# Refining a minibinder against a plasmid mobilization protein

The starting design is a helical minibinder of 83 residues, modelled against a plasmid mobilization protein from Erysipelotrichales. Nothing here has been made or assayed, so all structures and binding effects are predictions.

Target, possibly one domain of the protein: MRKRTKEVLFRMTDEEYIFFSEKVIESGLSKQKYLLAAALDKEITNGKELGALTELNKNMAKQLSAINQVITDLDGFLTFNEIYGELPDNEEIHSLIEQFKECRFEGVMLWELLRSYLVDQNQKLD

Starting design: MTEEQLEEVKKLEEEDDKLFENAETFEDFPAEKFRAIMIAIRNILLILAAKGDKEYYEKALKDYEEIMKIYKEAKEIAEKARQ

Structure prediction before any mutation:
Amino acid sequence: MRKRTKEVLFRMTDEEYIFFSEKVIESGLSKQKYLLAAALDKEITNGKELGALTELNKNMAKQLSAINQVITDLDGFLTFNEIYGELPDNEEIHSLIEQFKECRFEGVMLWELLRSYLVDQNQKLD
Amino acid sequence: MTEEQLEEVKKLEEEDDKLFENAETFEDFPAEKFRAIMIAIRNILLILAAKGDKEYYEKALKDYEEIMKIYKEAKEIAEKARQ
Repeated sequence: MRKRTKEVLFRMTDEEYIFFSEKVIESGLSKQKYLLAAALDKEITNGKELGALTELNKNMAKQLSAINQVITDLDGFLTFNEIYGELPDNEEIHSLIEQFKECRFEGVMLWELLRSYLVDQNQKLD
Repeated sequence: MTEEQLEEVKKLEEEDDKLFENAETFEDFPAEKFRAIMIAIRNILLILAAKGDKEYYEKALKDYEEIMKIYKEAKEIAEKARQ
């Protein structure tokens, strides 16, 4: 009784077939085993990584309103200084800078985690 | 605020404008959020320069460079993943 009963058909260019054949020869496997190992053991970067980037984009969109409020406050300080020659004291400025760092940190941290994941997947494929 | 610091912030703005001039926004890549962050940091640089707060000014410059590096890497990865 045959264990493998499902077929998938696809086409290659001549150049793709030459490169594929060289990889199969280097592997020491049959074409059947080589294709199964490559297909089953590799993660497809494009689909999964695009999903993760979409989630990062949604998270950063939630923070955009907070970031825009910080920009508005900073513009207000600059405008007040232009008119009156006065800025808030350093404690107020440093506090706003720390608030800004907190607003952007979550989105940047999520991107750093995603980037680390994407790099690890690329190293696996290579 | 010194003329050197004003020139520096203007240079950062020009580099930022060039970097984002032909950027495409797609669902997986938050280009306009990174630009908003960089605009905020440039405003912070102007305020710190006006206060003469050199220590925080240098910290904000390093922060700007870090954010720029992250954006460039994210853009490269996102473009590669779409190919």

The binder lays its second helix along a largely hydrophobic, helical surface of the target. Binder Ile37, Ile41 and Ile44 gather around target Phe100, while binder Lys51 reaches a target loop at Leu87 and Pro88. The binder's third helix adds salt bridges to target Arg104 and Arg115. Each mutant is built from the current lead, the best design so far, and compared with it.

## Phe34Tyr

Binder Phe34, in the second helix, has no steady contact with the target. Changing it to tyrosine gives a poorer predicted binder, with no reliable placement on the target. The added hydroxyl may be hard to accommodate in nonpolar surroundings.

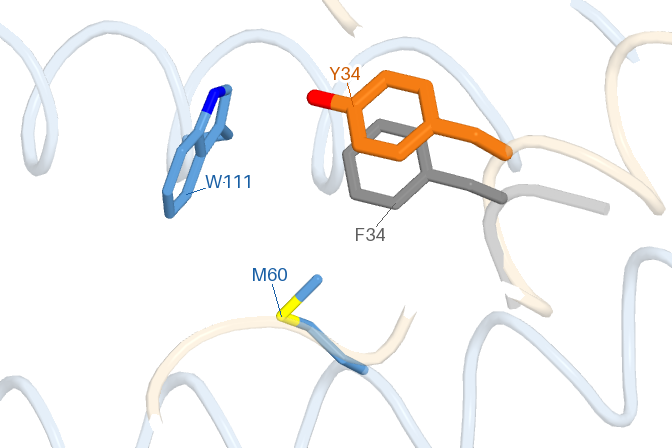
Phe34Tyr near target Met60 and Trp111, with the old side chain in gray, the new one in orange and target residues in blue. Here and below, any dashes link polar atoms that lie close in one sampled model; some don't hold up in repeat predictions, and the text doesn't count them.

## Ile37Met

Binder Ile37 rests against target Ile67, Phe100 and Arg104. With methionine here, computed binding is about the same. The new side chain meets the same residues, suggesting that this site accepts either hydrophobic shape. Isoleucine stays.

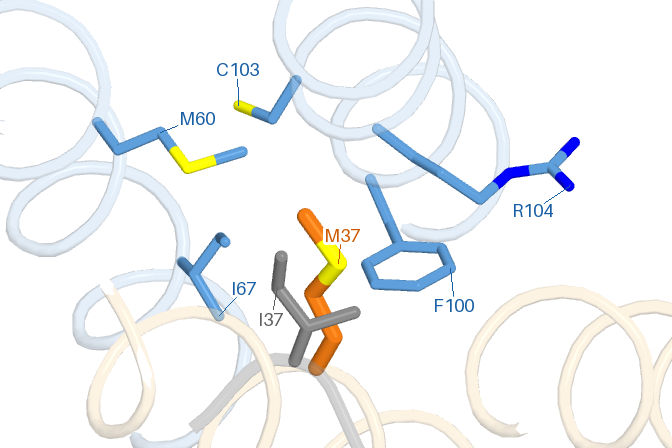
Ile37Met among target Ile67, Phe100 and Arg104.

## Asp63Ala

Binder Asp63, in the third helix, forms a salt bridge with target Arg104. The alanine mutant underperforms in silico, and its position on the target is uncertain. Alanine cannot pair with arginine, so the missing charge is a likely cause.

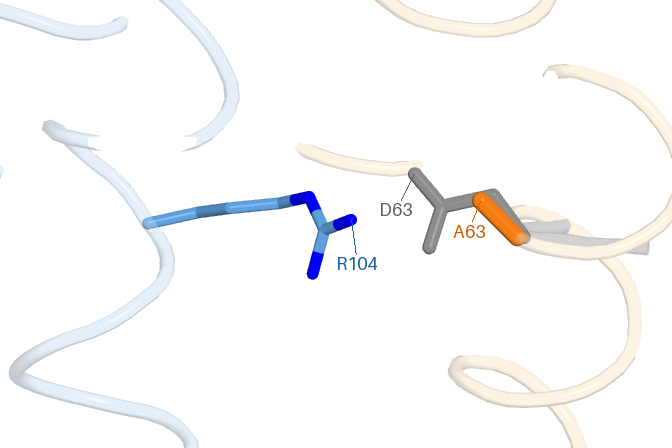
Asp63Ala beside target Arg104, with the mutant overlaid on the lead's pose.

## Pro30Val/Ile47Leu/Lys51Ile/Gly52Glu

Binder Pro30 touches target Asn57 and Met60, and binder Ile47 meets target Leu74, Phe77, Leu78 and Ile93. Binder Lys51 lies against target Leu87 and Ile93 and hydrogen-bonds to the Pro88 backbone, while the binder's loop residue Gly52 has no steady partner.

Computed binding goes down, and no dependable pose emerges. Isoleucine cannot supply lysine's hydrogen bond, but any of these substitutions could be responsible.

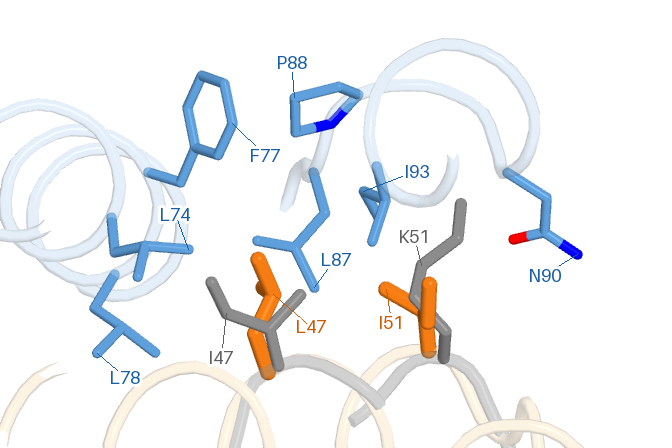
Ile47Leu and Lys51Ile near target Leu78, Leu87, Pro88 and Ile93, with the mutant overlaid on the lead's pose.

## Lys51Ser

This substitution isolates binder Lys51, whose carbon chain meets target Leu87 and Ile93 while its amine bonds to the Pro88 backbone. The mutant is a poorer predicted binder and cannot be placed with confidence. Serine is probably too short to do either job.

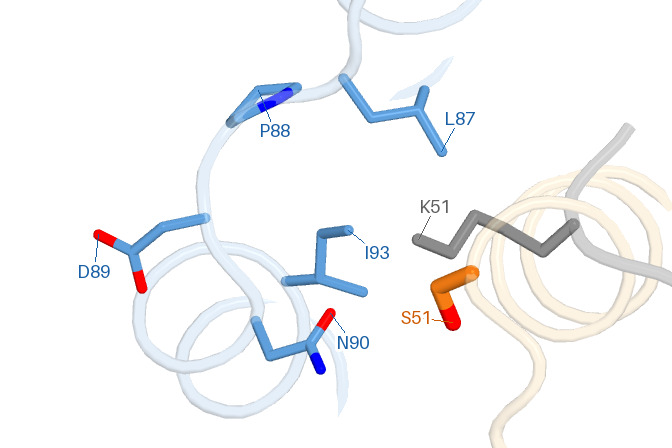
Lys51Ser beside target Leu87, Pro88 and Ile93.

## Asp28Thr

Binder Asp28, in the loop before the second helix, touches target Leu53 and hydrogen-bonds to Thr54. Threonine leaves computed binding essentially unchanged. It keeps neither contact, which suggests that they contribute little. The lead remains the starting design.

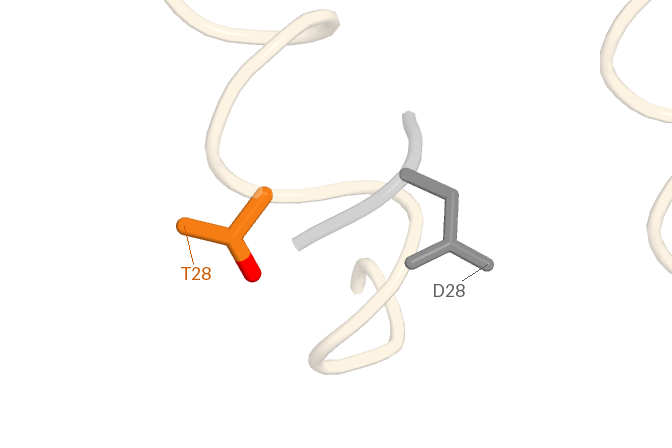
Asp28Thr, with the earlier binder overlaid on the mutant's pose and no target residue near enough to draw.

## Ala81Leu

Binder Ala81, near the end of the third helix, makes no lasting target contact. The leucine mutant performs on a par with the lead in silico. It reaches target Leu118, but this peripheral contact apparently adds little, and alanine is retained.

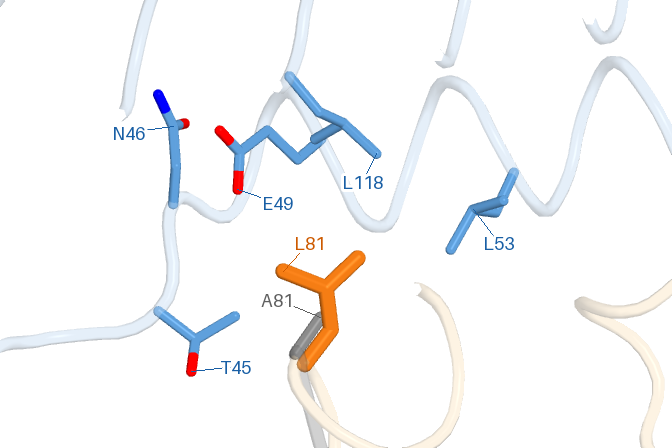
Ala81Leu with target Leu53 and Leu118 among the surrounding residues.

## Lys33Phe

Binder Lys33, early in the second helix, hydrogen-bonds to target Asn57 and leans on Met60 and Ala61. The phenylalanine mutant outperforms the lead in silico by a wide margin and takes its place.

The ring settles among different target residues: Leu64, Ile67, Gly107 and Val108. Glycine has no side chain, so it plausibly leaves a hollow that a flat, nonpolar ring fills better than a charged lysine. Nearby, binder Phe29 now meets target Met60, and binder Pro30 and Phe34 meet target Trp111, suggesting that this whole end of the helix reseats.

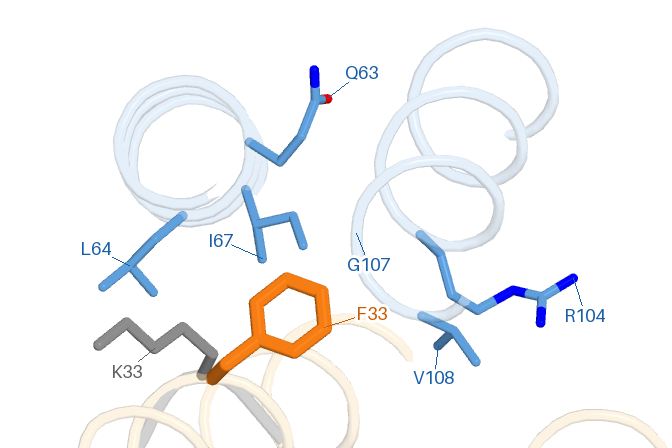
Lys33Phe among target Leu64, Ile67, Gly107 and Val108, with the earlier binder overlaid on the mutant's pose.

## Phe33Ile

Binder Phe33, which contacts target Leu64, Ile67, Gly107 and Val108, becomes isoleucine. Computed binding goes down. The new side chain touches only target Met60 and Leu64. Hydrophobicity alone seems insufficient here, and the ring's size and shape probably matter.

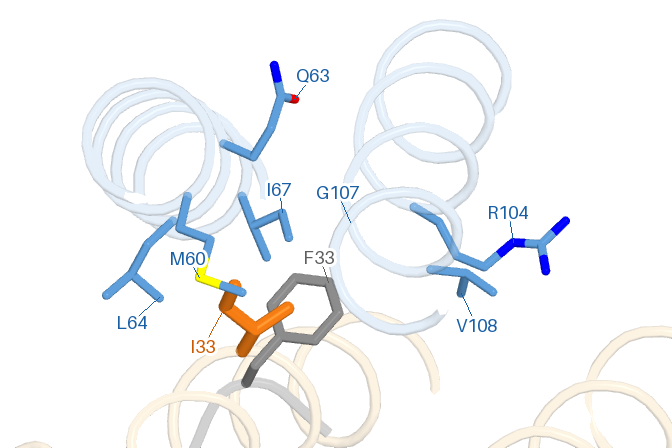
Phe33Ile with target Met60, Leu64, Ile67, Gly107 and Val108.

## Phe29Met

In the current lead, binder Phe29 lies against target Met60 and Leu64. Methionine makes no appreciable difference to computed binding. It keeps target Met60 and trades Leu64 for Ala61, so this site appears to tolerate different nonpolar shapes. Phenylalanine stays.

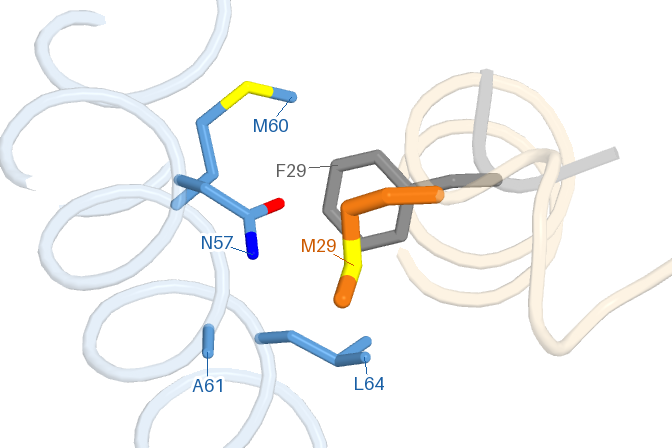
Phe29Met near target Met60, Ala61 and Leu64.

## Asp53Pro

Binder Asp53, in the loop between the second and third helices, hydrogen-bonds to target His94. With proline, the design underperforms in silico. The position loses its target contact, but proline also restricts the backbone and removes an amide hydrogen, so a disturbed loop could be the cause.

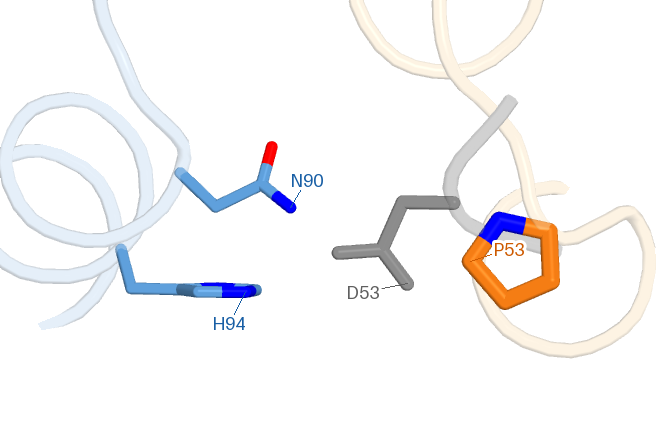
Asp53Pro near target Asn90 and His94.

## Phe34Ala

Binder Phe34 rests on target Trp111 in the current lead. Trimming it to alanine yields a poorer predicted binder. Alanine still touches the tryptophan but offers far less surface. Together with the tyrosine result, this suggests a preference for a large, wholly nonpolar side chain.

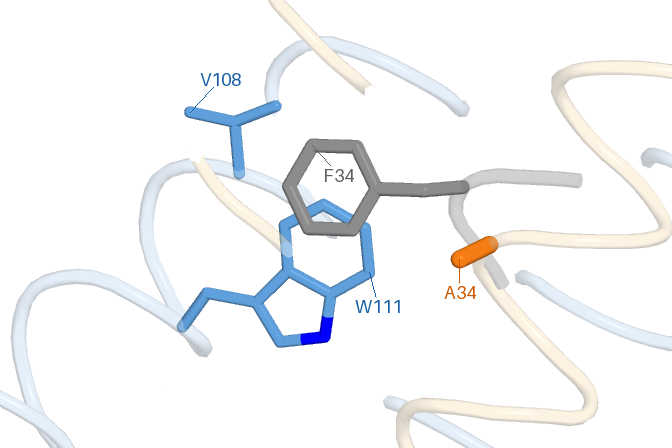
Phe34Ala beside target Val108 and Trp111.

## Ile41Leu

Binder Ile41, midway along the second helix, contacts target Phe100. Computed binding goes up with leucine, and this mutant becomes the current lead.

Leu41 keeps the same partner, but contacts shift farther along the helix. Binder Ile47, Ala50 and Lys51 gain target Pro88, Leu87 and Asn90, respectively, while binder Leu46 leaves target Leu78 and Ile47 leaves target Leu74. Leucine branches farther from the backbone than isoleucine, which may let the helix sit more comfortably.

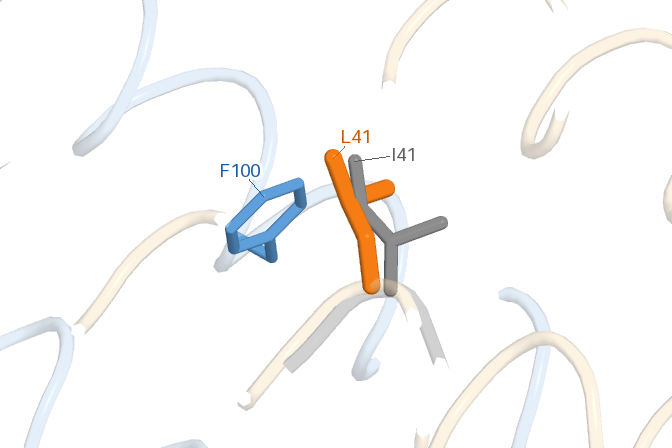
Ile41Leu against target Phe100.

## Asp28Gly/Ile37Met/Asn43Lys/Met68Lys

Binder Asp28 and Met68 have no steady target contacts in the current lead. Binder Ile37 meets target Ile67, Phe100 and Arg104, and binder Asn43 touches target Leu74 and Leu78 while hydrogen-bonding to Asp75.

The combination is a better predicted binder, and all four substitutions are carried forward. Lys43 forms a salt bridge with target Asp75 and lays its chain along Ile71, Leu74 and Leu78, a natural match for an acid surrounded by hydrophobic residues. Met37 keeps isoleucine's partners, while Gly28 and Lys68 make no steady contacts. The salt bridge is an attractive explanation, but no mutant isolates it.

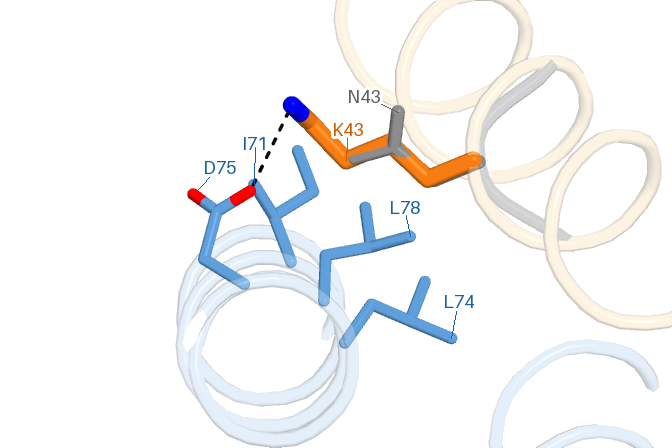
Asn43Lys among target Ile71, Leu74, Asp75 and Leu78.

## Met37Trp/Ala40Met/Lys43Ile/Lys51Leu

All four positions lie on the binder's second helix. Met37 contacts target Ile67, Phe100 and Arg104, and Ala40 contacts target Ile71 and Phe100. Lys43 pairs with target Asp75, and Lys51 hydrogen-bonds to target Asn90 and the Pro88 backbone.

Computed binding falls sharply. The salt bridge and both hydrogen bonds disappear. Binder Met40 meets target Ile67 and Val70 instead, and binder Leu41 and Ile44 lose target Phe100, although Trp37 still touches it. The added bulk may push the helix out of place, but that cannot be separated from losing the lysines.

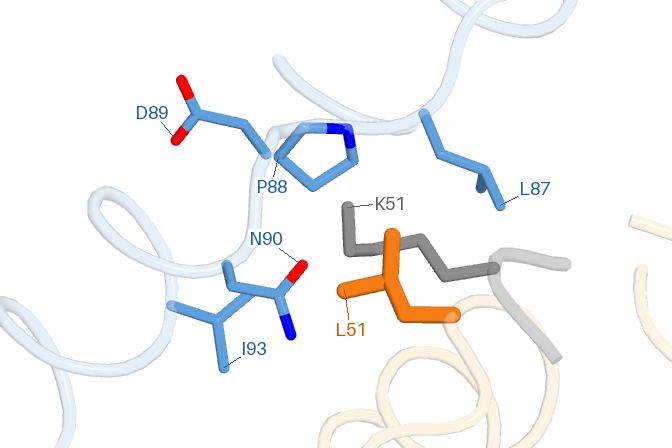
Lys51Leu beside target Leu87, Pro88, Asn90 and Ile93.

## Asp53Ser

Binder Asp53 only grazes target His94 in the current lead. The serine mutant is a comparable predicted binder, so aspartate stays. Serine makes no steady target contact, hinting that proline's earlier penalty came from the backbone rather than the lost hydrogen bond, though the leads differ.

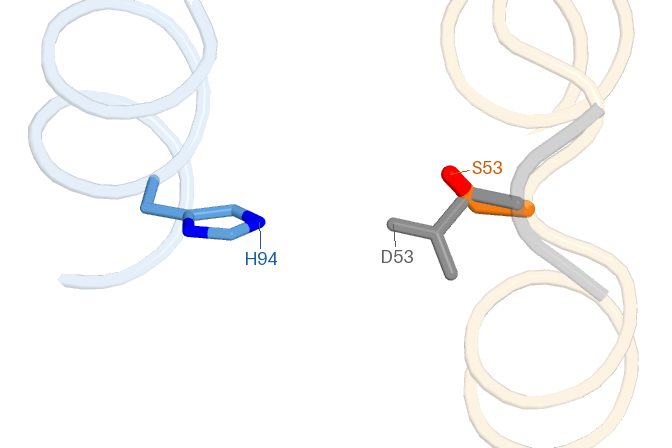
Asp53Ser near target His94.

## Gly28Ser/Ala40Arg/Leu41Ala/Ile47Val

Binder Gly28 has no steady partner, Ala40 touches target Ile71 and Phe100, and Leu41 also meets Phe100. Binder Ile47 spans target Phe77, Leu78, Pro88 and Ile93.

This mutant underperforms in silico. Val47 no longer reaches target Phe77 or Leu78, and Ser28 remains out of contact. Arg40 and Ala41 keep their positions' partners, but one brings a charge to a nonpolar site and the other offers less surface. Poorer packing is plausible, though no single substitution can be blamed.

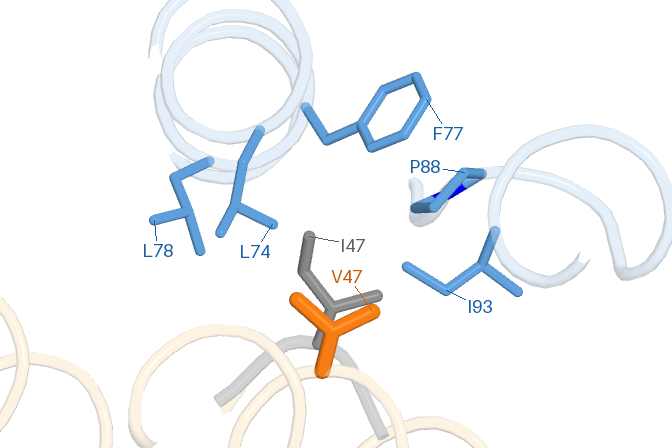
Ile47Val among target Phe77, Leu78, Pro88 and Ile93.

## Tyr56Gly

Binder Tyr56, in the third helix, lies against target His94 and Ile97. With glycine, the design outperforms the current lead in silico and replaces it. Gly56 makes no steady target contact, and binder Ala40 loses target Ile71, so the contacts do not explain the gain. Removing the ring might relieve crowding, but that is conjecture.

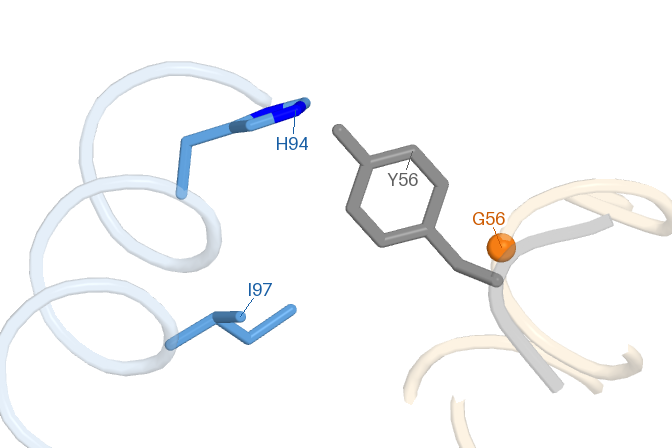
Tyr56Gly near target His94 and Ile97.

## The final design

The best design carries Asp28Gly/Lys33Phe/Ile37Met/Ile41Leu/Asn43Lys/Tyr56Gly/Met68Lys. It is a far better predicted binder than the starting design, and its interface is modelled with confidence.

Final design: MTEEQLEEVKKLEEEDDKLFENAETFEGFPAEFFRAMMIALRKILLILAAKGDKEGYEKALKDYEEIKKIYKEAKEIAEKARQ

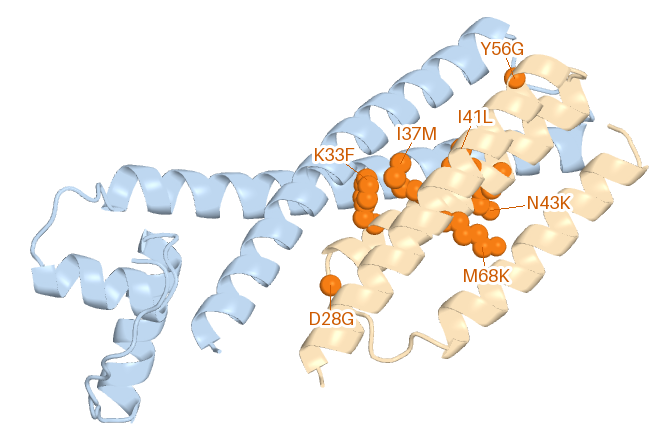
The final complex, with the target in pale blue, the binder in pale orange and side chains that differ from the start as orange spheres.

## What this target wants from a binder

The predictions favor a binder whose second helix carries a long hydrophobic face. At one end, they favor phenylalanine at binder position 33, against target Leu64, Ile67 and Gly107, and at 34, against target Trp111. In the middle, medium-sized nonpolar side chains at 37, 41 and 44 surround target Phe100, with leucine preferred at 41. Binder Ile47 extends this face to target Phe77, Leu78 and Ile93.

Charged residues complete the modelled interface. The single substitutions support a long lysine at binder position 51 for the target's Pro88 loop and an acid at 63 for target Arg104. Lysine at 43 suits target Asp75, although its evidence comes only from combined substitutions. Binder position 56 does better as glycine than tyrosine, for unclear reasons, while 28, 29 and 81 tolerate the single changes tried.

The predictions argue against shrinking binder Phe33, Phe34 or Lys51, adding a hydroxyl at 34, removing the acid at 63 or placing proline at 53. They also discourage combining extra bulk at 37 and 40 with hydrophobic replacements for the lysines at 43 and 51. On this largely nonpolar surface, they favor side chains that fit closely and preserve the polar pairings.